Q: The target is a DUF3343 domain-containing protein from Bacillota: MRMQKQLIMVGSITYALKGRDILRSMGFTAYVERTPSHLDRVGCGYSIYVKDNIQRADAILAENGIPIQGILNDGDAI

The starting binder is a nanobody, numbered sequentially along its chain: QVQLVESGGGLVQAGGSLRLSCAASGATLSLVGMTWFRQAPGKEREFVAAVLLDFDLTTYLPSVKGRFTISRDNAKNTVYLQMSSLKPEDTAVYYCGGYENSDYDNDPPEWYWGQGTQVTVSS

Structure prediction before any mutation:
Amino acid sequence: MRMQKQLIMVGSITYALKGRDILRSMGFTAYVERTPSHLDRVGCGYSIYVKDNIQRADAILAENGIPIQGILNDGDAI
Amino acid sequence: QVQLVESGGGLVQAGGSLRLSCAASGATLSLVGMTWFRQAPGKEREFVAAVLLDFDLTTYLPSVKGRFTISRDNAKNTVYLQMSSLKPEDTAVYYCGGYENSDYDNDPPEWYWGQGTQVTVSS
Repeated sequence: MRMQKQLIMVGSITYALKGRDILRSMGFTAYVERTPSHLDRVGCGYSIYVKDNIQRADAILAENGIPIQGILNDGDAI
Repeated sequence: QVQLVESGGGLVQAGGSLRLSCAASGATLSLVGMTWFRQAPGKEREFVAAVLLDFDLTTYLPSVKGRFTISRDNAKNTVYLQMSSLKPEDTAVYYCGGYENSDYDNDPPEWYWGQGTQVTVSS
């Protein structure tokens, strides 16, 4: 069974909270989480969980200046 | 704890303009953002435009970008949606929403909604 996890990895807690609020204002389900240690290549520590439409969420965050360090998408090999 | 009242809807010819208003009252200082959504008959509710109050950041549905402008008047606790170059596909009930974040990390935000205002664009 593949893990179904949709995370947008960002640098600081400040950017994570800003990104969450941008997405929430547009009707997304989004929460800030610590980046799982096995995925934290940069050591930044924070990600935005997005329930649905992660590709659109990524585009929205990029357009609004949120630095994205990586994305875990549904079906990716671990 | 927050009440939202929309106004300004109506019937307008294609190419015309309309301004919607959303007046907020109550504990409005806790609001993080205010958003317009719309819903046409038989369709899912669709995001239209939002303003994040702390960041003064506006966002738009791509199909309305350049035609619609969201703005706010902090003195009146009111958000506006100026709609121009209206098309028949803009016909919908427009809802104003506002949200506040929970004090608890895992809890969802609380949303407040107005009753909606009908916009009908005739060809």

A: All structures and binding effects here, however plausible, are computed rather than measured.

Q: What comes of the binder mutations T35V and L52Y? T35 in CDR1 hydrogen-bonds to the backbone of target S25, and L52 in CDR2 rests against target D21 and I22.

A: The variant is predicted to bind far worse, and no reliable pose emerges. Valine lacks threonine's hydroxyl, and tyrosine may crowd the target helix. The starting design remains the template.

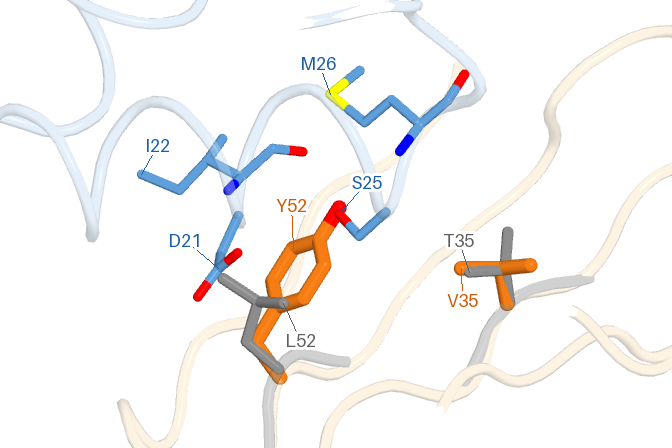
L52Y and T35V laid onto the starting pose near target D21, I22, S25 and M26, with old side chains gray, new ones orange and target residues blue. The close-ups each come from a single predicted structure, whose polar contacts are dashed; the text counts only contacts that most of the models share.

Q: What about L52N with L57I? Both CDR2 leucines touch target I22.

A: The pair is inferior by the score, and its placement is uncertain. Polar asparagine is probably a poor partner for isoleucine, though L57I may contribute.

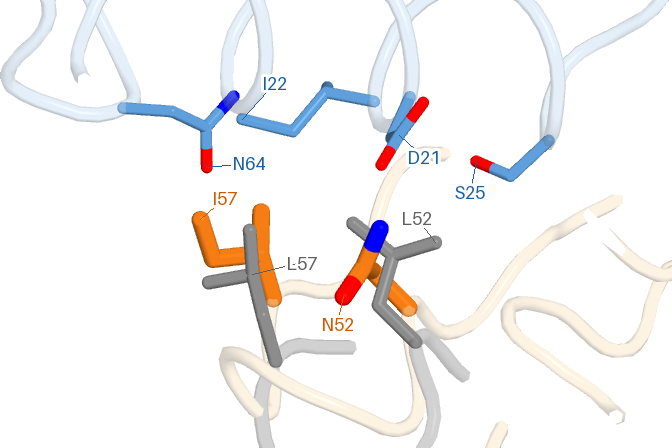
L57I and L52N near target D21, I22, S25 and N64.

Q: And L52I with V32L, where the binder's CDR1 valine lies against target D21?

A: Predicted binding is worse, again without a trustworthy pose. Both positions stay hydrophobic, so shape may matter as well as chemistry.

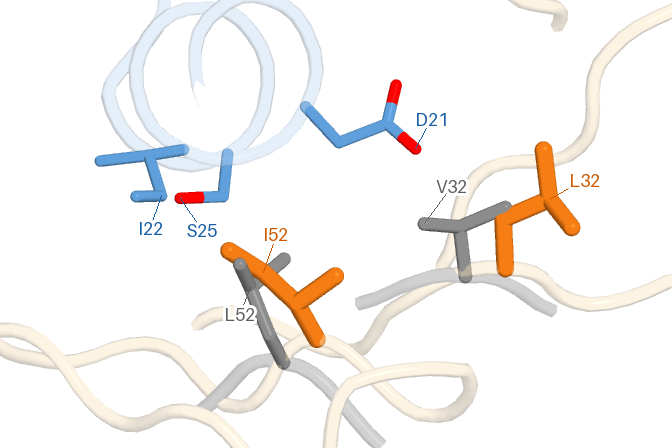
L52I and V32L near target D21, I22 and S25.

Q: In CDR3, Y99 hydrogen-bonds to the backbone of target D21 and contacts R24 and S25, while P109 touches target R24. What do Y99S and P109S do?

A: They are far inferior by the score, leaving no dependable pose. Two small serines likely cover much less of the helix, and losing proline may loosen the loop.

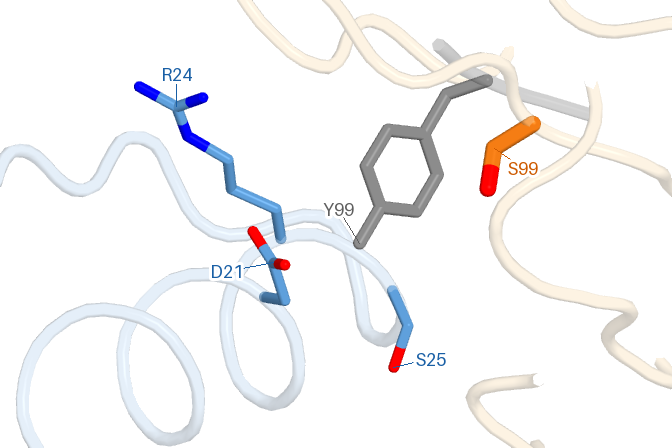
Y99S near target D21, R24 and S25.

Q: Next come L52A, beside target D21 and I22, and P108N, at a CDR3 proline that grazes target Y31.

A: This design is predicted to bind far worse and cannot be placed with confidence. Alanine may leave a hollow beside target I22, but the proline's share is unknown.

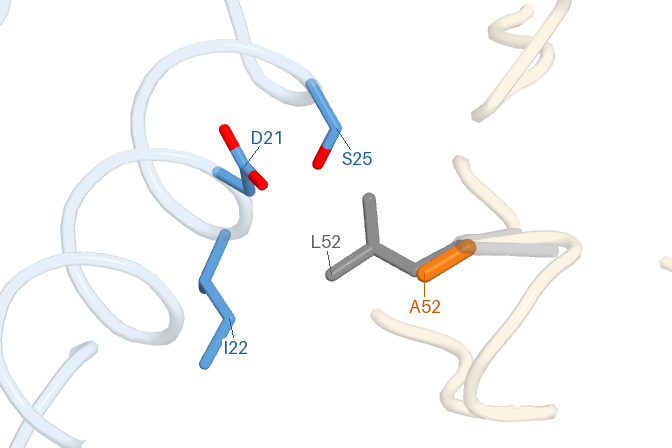
L52A laid onto the template's pose near target D21, I22 and S25.

Q: F55 in CDR2 leans on target K18. How does F55T fare?

A: It is predicted to bind better and becomes the template. Threonine only brushes the lysine, so the contacts do not explain the gain.

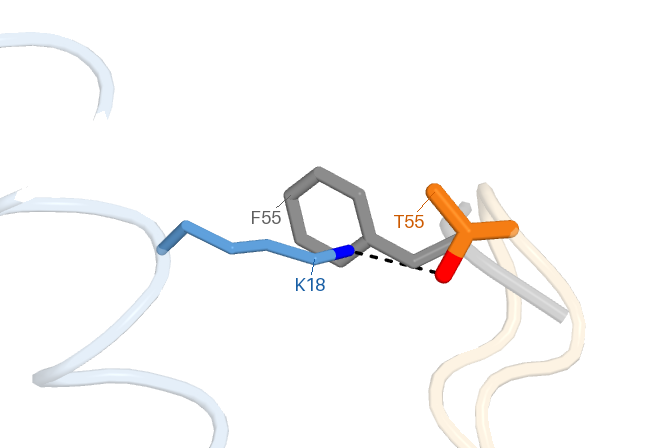
F55T beside target K18.

Q: What about L52F with Y99W? L52 now touches target K18, D21 and I22, and Y99 keeps its bond to the target backbone.

A: By the score, this is far inferior. F52 trades target K18 for S25, W99 keeps its neighbors but lacks the hydrogen bond, and binder V32 leaves target D21. Despite new contacts from binder F37 and D107, the extra bulk may shift the fit unfavorably.

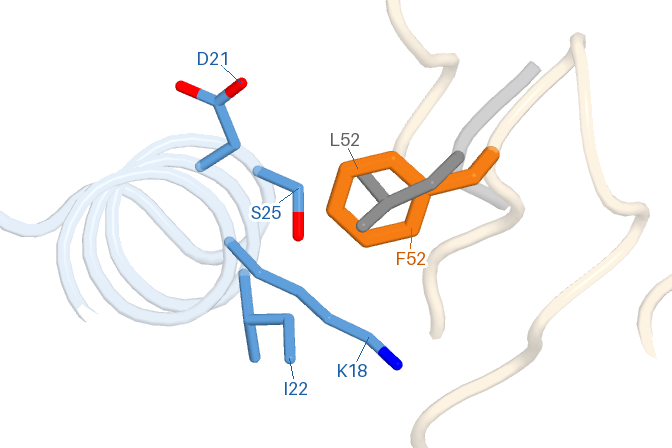
L52F near target K18, D21, I22 and S25.

Q: Suppose T55Y replaces that light touch on target K18, and Y99F removes the hydroxyl near target D21.

A: The result is superior by the score, making a new template. Y55 settles against target K18, and F99 still covers target R24 and S25, although binder T59 loses target M26. The tyrosine's hydrogen bond at 99 looks dispensable, but neither mutation can take sole credit.

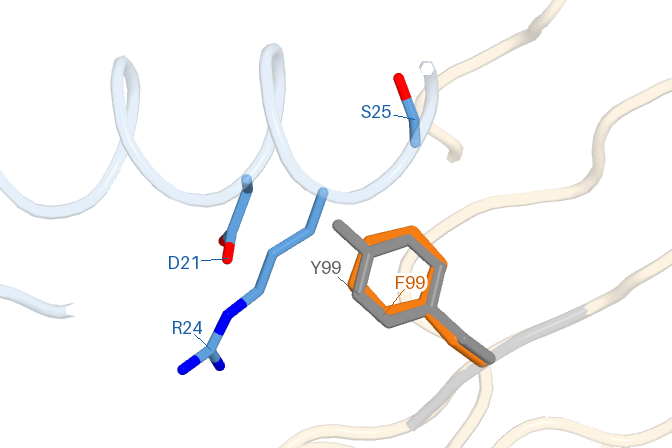
Y99F near target D21, R24 and S25.

Q: What happens with T35A and F99S, whose original residues bond to target S25 and cover target R24 and S25, respectively?

A: Binding is predicted to be far worse. A35 hardly reaches the target, S99 has no lasting contact, and binder V32, A50 and L52 each lose a contact. The gains elsewhere probably cannot replace both a hydrogen bond and a ring.

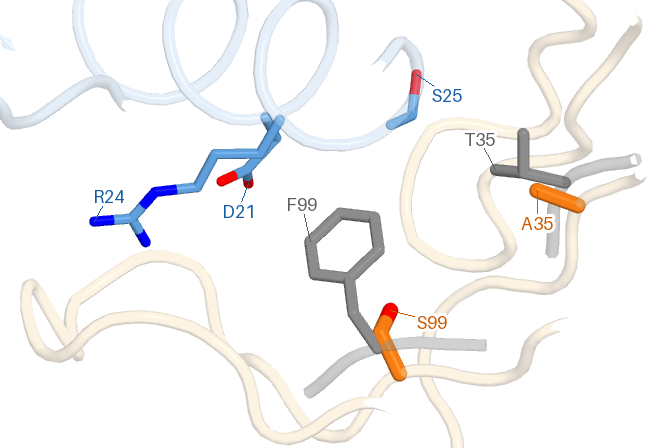
F99S and T35A near target D21, R24 and S25.

Q: In CDR3, N101 hydrogen-bonds to target D21 and R24, and W111 skims target R24 and S25. What of N101D with W111Y?

A: That combination scores as far inferior. D101 loses both bonds and merely grazes target R20, while Y111 stays peripheral. Aspartate cannot donate a hydrogen bond as asparagine does, and target D21 may repel it.

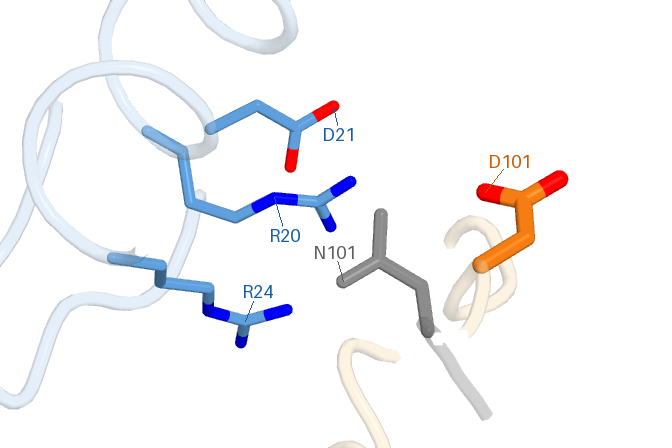
N101D near target R20, D21 and R24.

Q: And L53F with D105W? L53 in CDR2 has no regular target contact, and D105 in CDR3 just brushes target Y31.

A: Together they are predicted to bind better, and both enter the template. F53 still makes no steady contact, but W105 reaches target I13, V32 and Y46. Covering that hydrophobic patch could help, though the mutations are not tested separately.

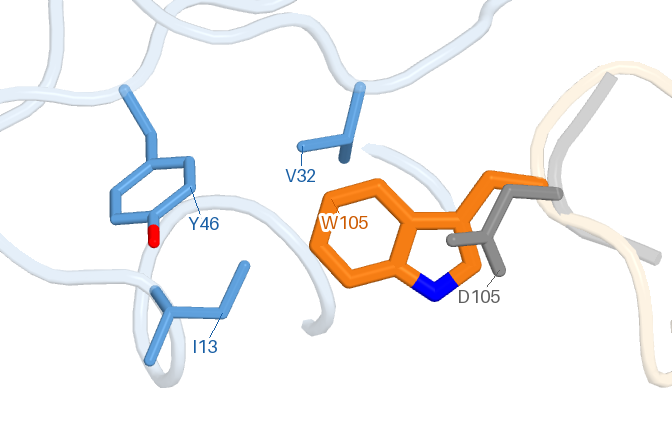
D105W near target I13, V32 and Y46.

Q: L52 now sits against target I22 and S25, and N101 retains both bonds. What follows from L52S and N101P?

A: A far inferior design by the score, with no credible pose. Serine offers little hydrophobic surface, and proline lacks the amide side chain, so two footholds probably go at once.

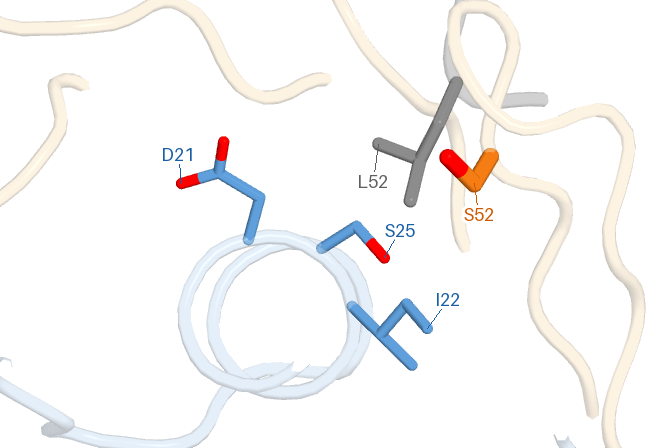
L52S near target D21, I22 and S25.

Q: How about Y55N with W111Y? Y55 contacts target K18 and D21, hydrogen-bonding to the latter, and W111 rests on target S25.

A: The prediction is for far worse binding. N55 bonds to target K18 but gives up D21, and Y111 slips off target S25. Either loss could matter, and W111Y also appears in an earlier setback.

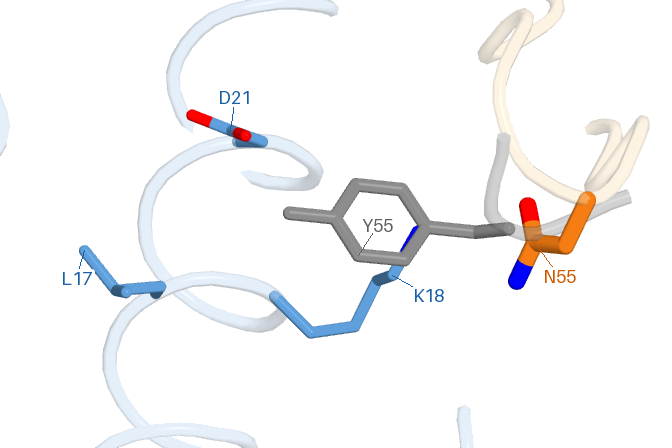
Y55N near target L17, K18 and D21.

Q: What does Y55W alone do at that site beside target K18 and D21?

A: Predicted binding is about the same, so tyrosine stays. Tryptophan keeps the bond to target D21 and also reaches target T14 and L17. Either hydrogen-donating ring seems to serve, with no evident reward for the extra surface.

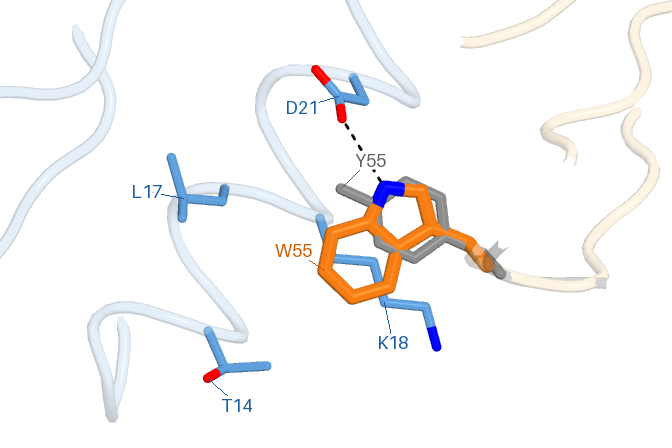
Y55W near target T14, L17, K18 and D21.

Q: Consider S102G, at a CDR3 residue with no steady contact, and W105D, which restores the original residue beside target I13, V32 and Y46.

A: The score is essentially level, and the template stands. G102 stays out of contact, and D105 only skims target Y31 and V32. This casts doubt on W105 as the source of the earlier gain, unless glycine compensates.

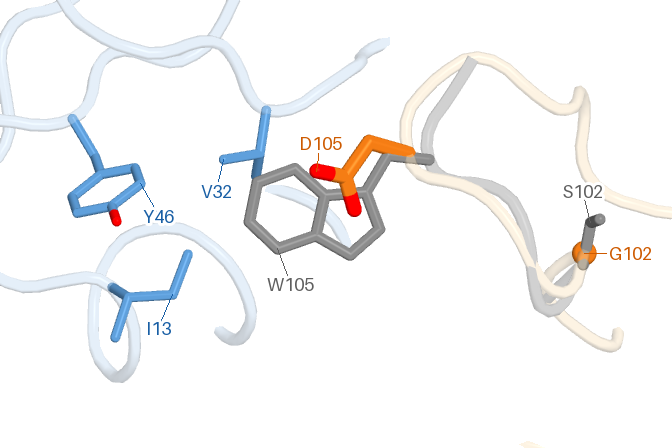
W105D and S102G with target I13, V32 and Y46.

Q: F99 now covers target D21, R24 and S25, and N106 in CDR3 grazes target Y31. What about F99W with N106H?

A: They are predicted to bind about as well, and are not kept. W99 holds target D21 and S25 but loses R24, while H106 stays marginal. Tryptophan seems tolerable here, which points toward L52F in the earlier pairing, though the template has since changed.

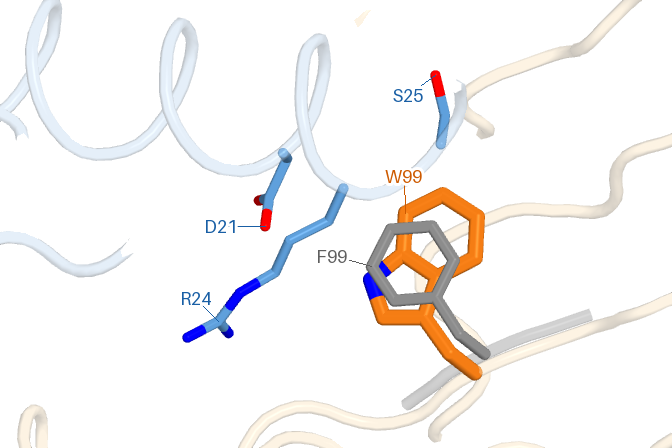
F99W near target D21, R24 and S25.

Q: And Y55L with P108S, replacing the tyrosine bonded to target D21 and the proline that brushes target Y31?

A: This one is inferior by the score. L55 retains target K18 but loses D21, while S108 gains a hydrogen bond to target Y31. That bond may not offset the lost tyrosine or a more flexible loop.

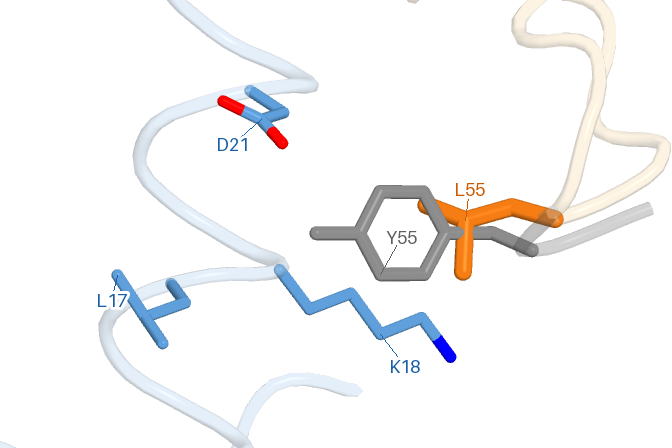
Y55L near target L17, K18 and D21.

Q: What if N101D, at the residue bonded to target D21 and R24, accompanies N106H near target Y31?

A: The variant is predicted to bind worse. D101 forms salt bridges with target R20 and R24, but the bond to D21 disappears, and binder F99 and W111 each lose a contact. N106H, still marginal, is tolerated in its other pairing, so aspartate is the likelier cause.

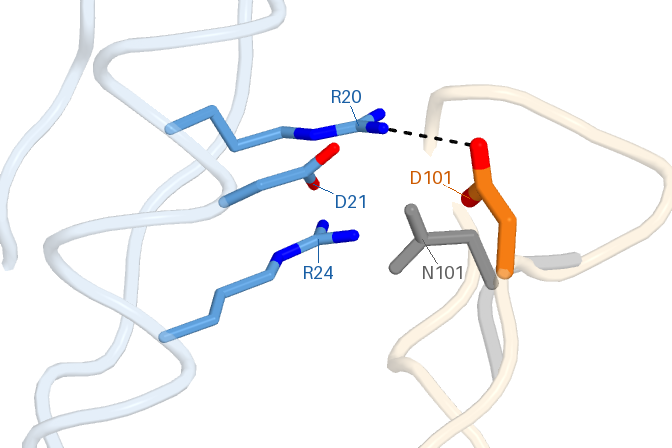
N101D near target R20, D21 and R24.

Q: What does N101W alone do in place of those two hydrogen bonds?

A: It comes out inferior by the score. W101 lies against target D21 with neither bond, and binder F99 loses target D21 and R24. Although binder W105 gains contacts, a compact polar side chain appears to suit 101 better.

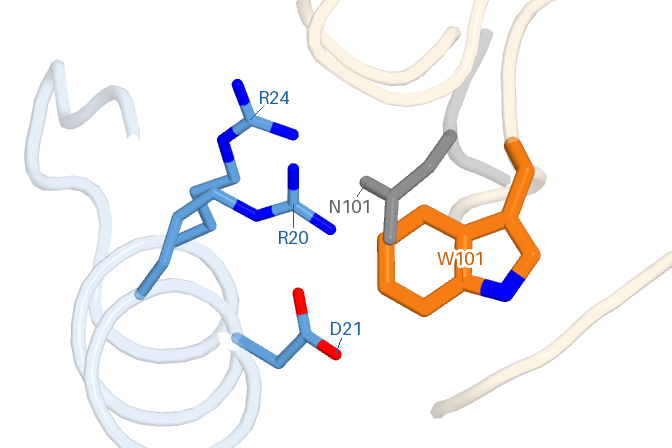
N101W near target R20, D21 and R24.

Q: Which design is best overall?

A: The template carrying L53F, F55Y, Y99F and D105W has a confidently modelled interface and is predicted to bind far better than the start: QVQLVESGGGLVQAGGSLRLSCAASGATLSLVGMTWFRQAPGKEREFVAAVLFDYDLTTYLPSVKGRFTISRDNAKNTVYLQMSSLKPEDTAVYYCGGFENSDYWNDPPEWYWGQGTQVTVSS

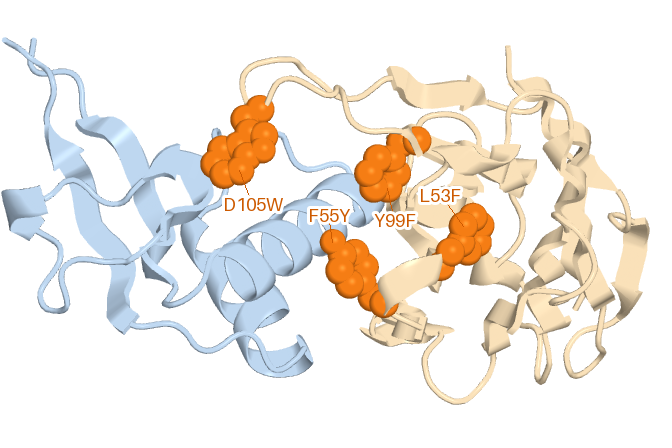
The final complex, with the target pale blue, the binder pale orange and side chains that differ from the start as orange spheres.

Q: What does this target want from a binder?

A: The predictions favor close coverage of the target helix from K18 to M26. On the binder, that means an aromatic ring at 99 and asparagine at 101, bridging target D21 and R24. Tyrosine or tryptophan suits 55, although threonine also outscores the original phenylalanine.

They also favor keeping the binder's L52 and L57 against target I22, T35 bonded to target S25, and V32, P109 and W111 in place, though these are only ever changed in pairs. Framework F37 and F47 cover target M26, while W105 adds a hydrophobic contact of uncertain value. The changes to avoid are replacing L52, shrinking 99 to serine, and putting aspartate, proline or tryptophan at 101. More contacts, even salt bridges, do not reliably improve predicted binding.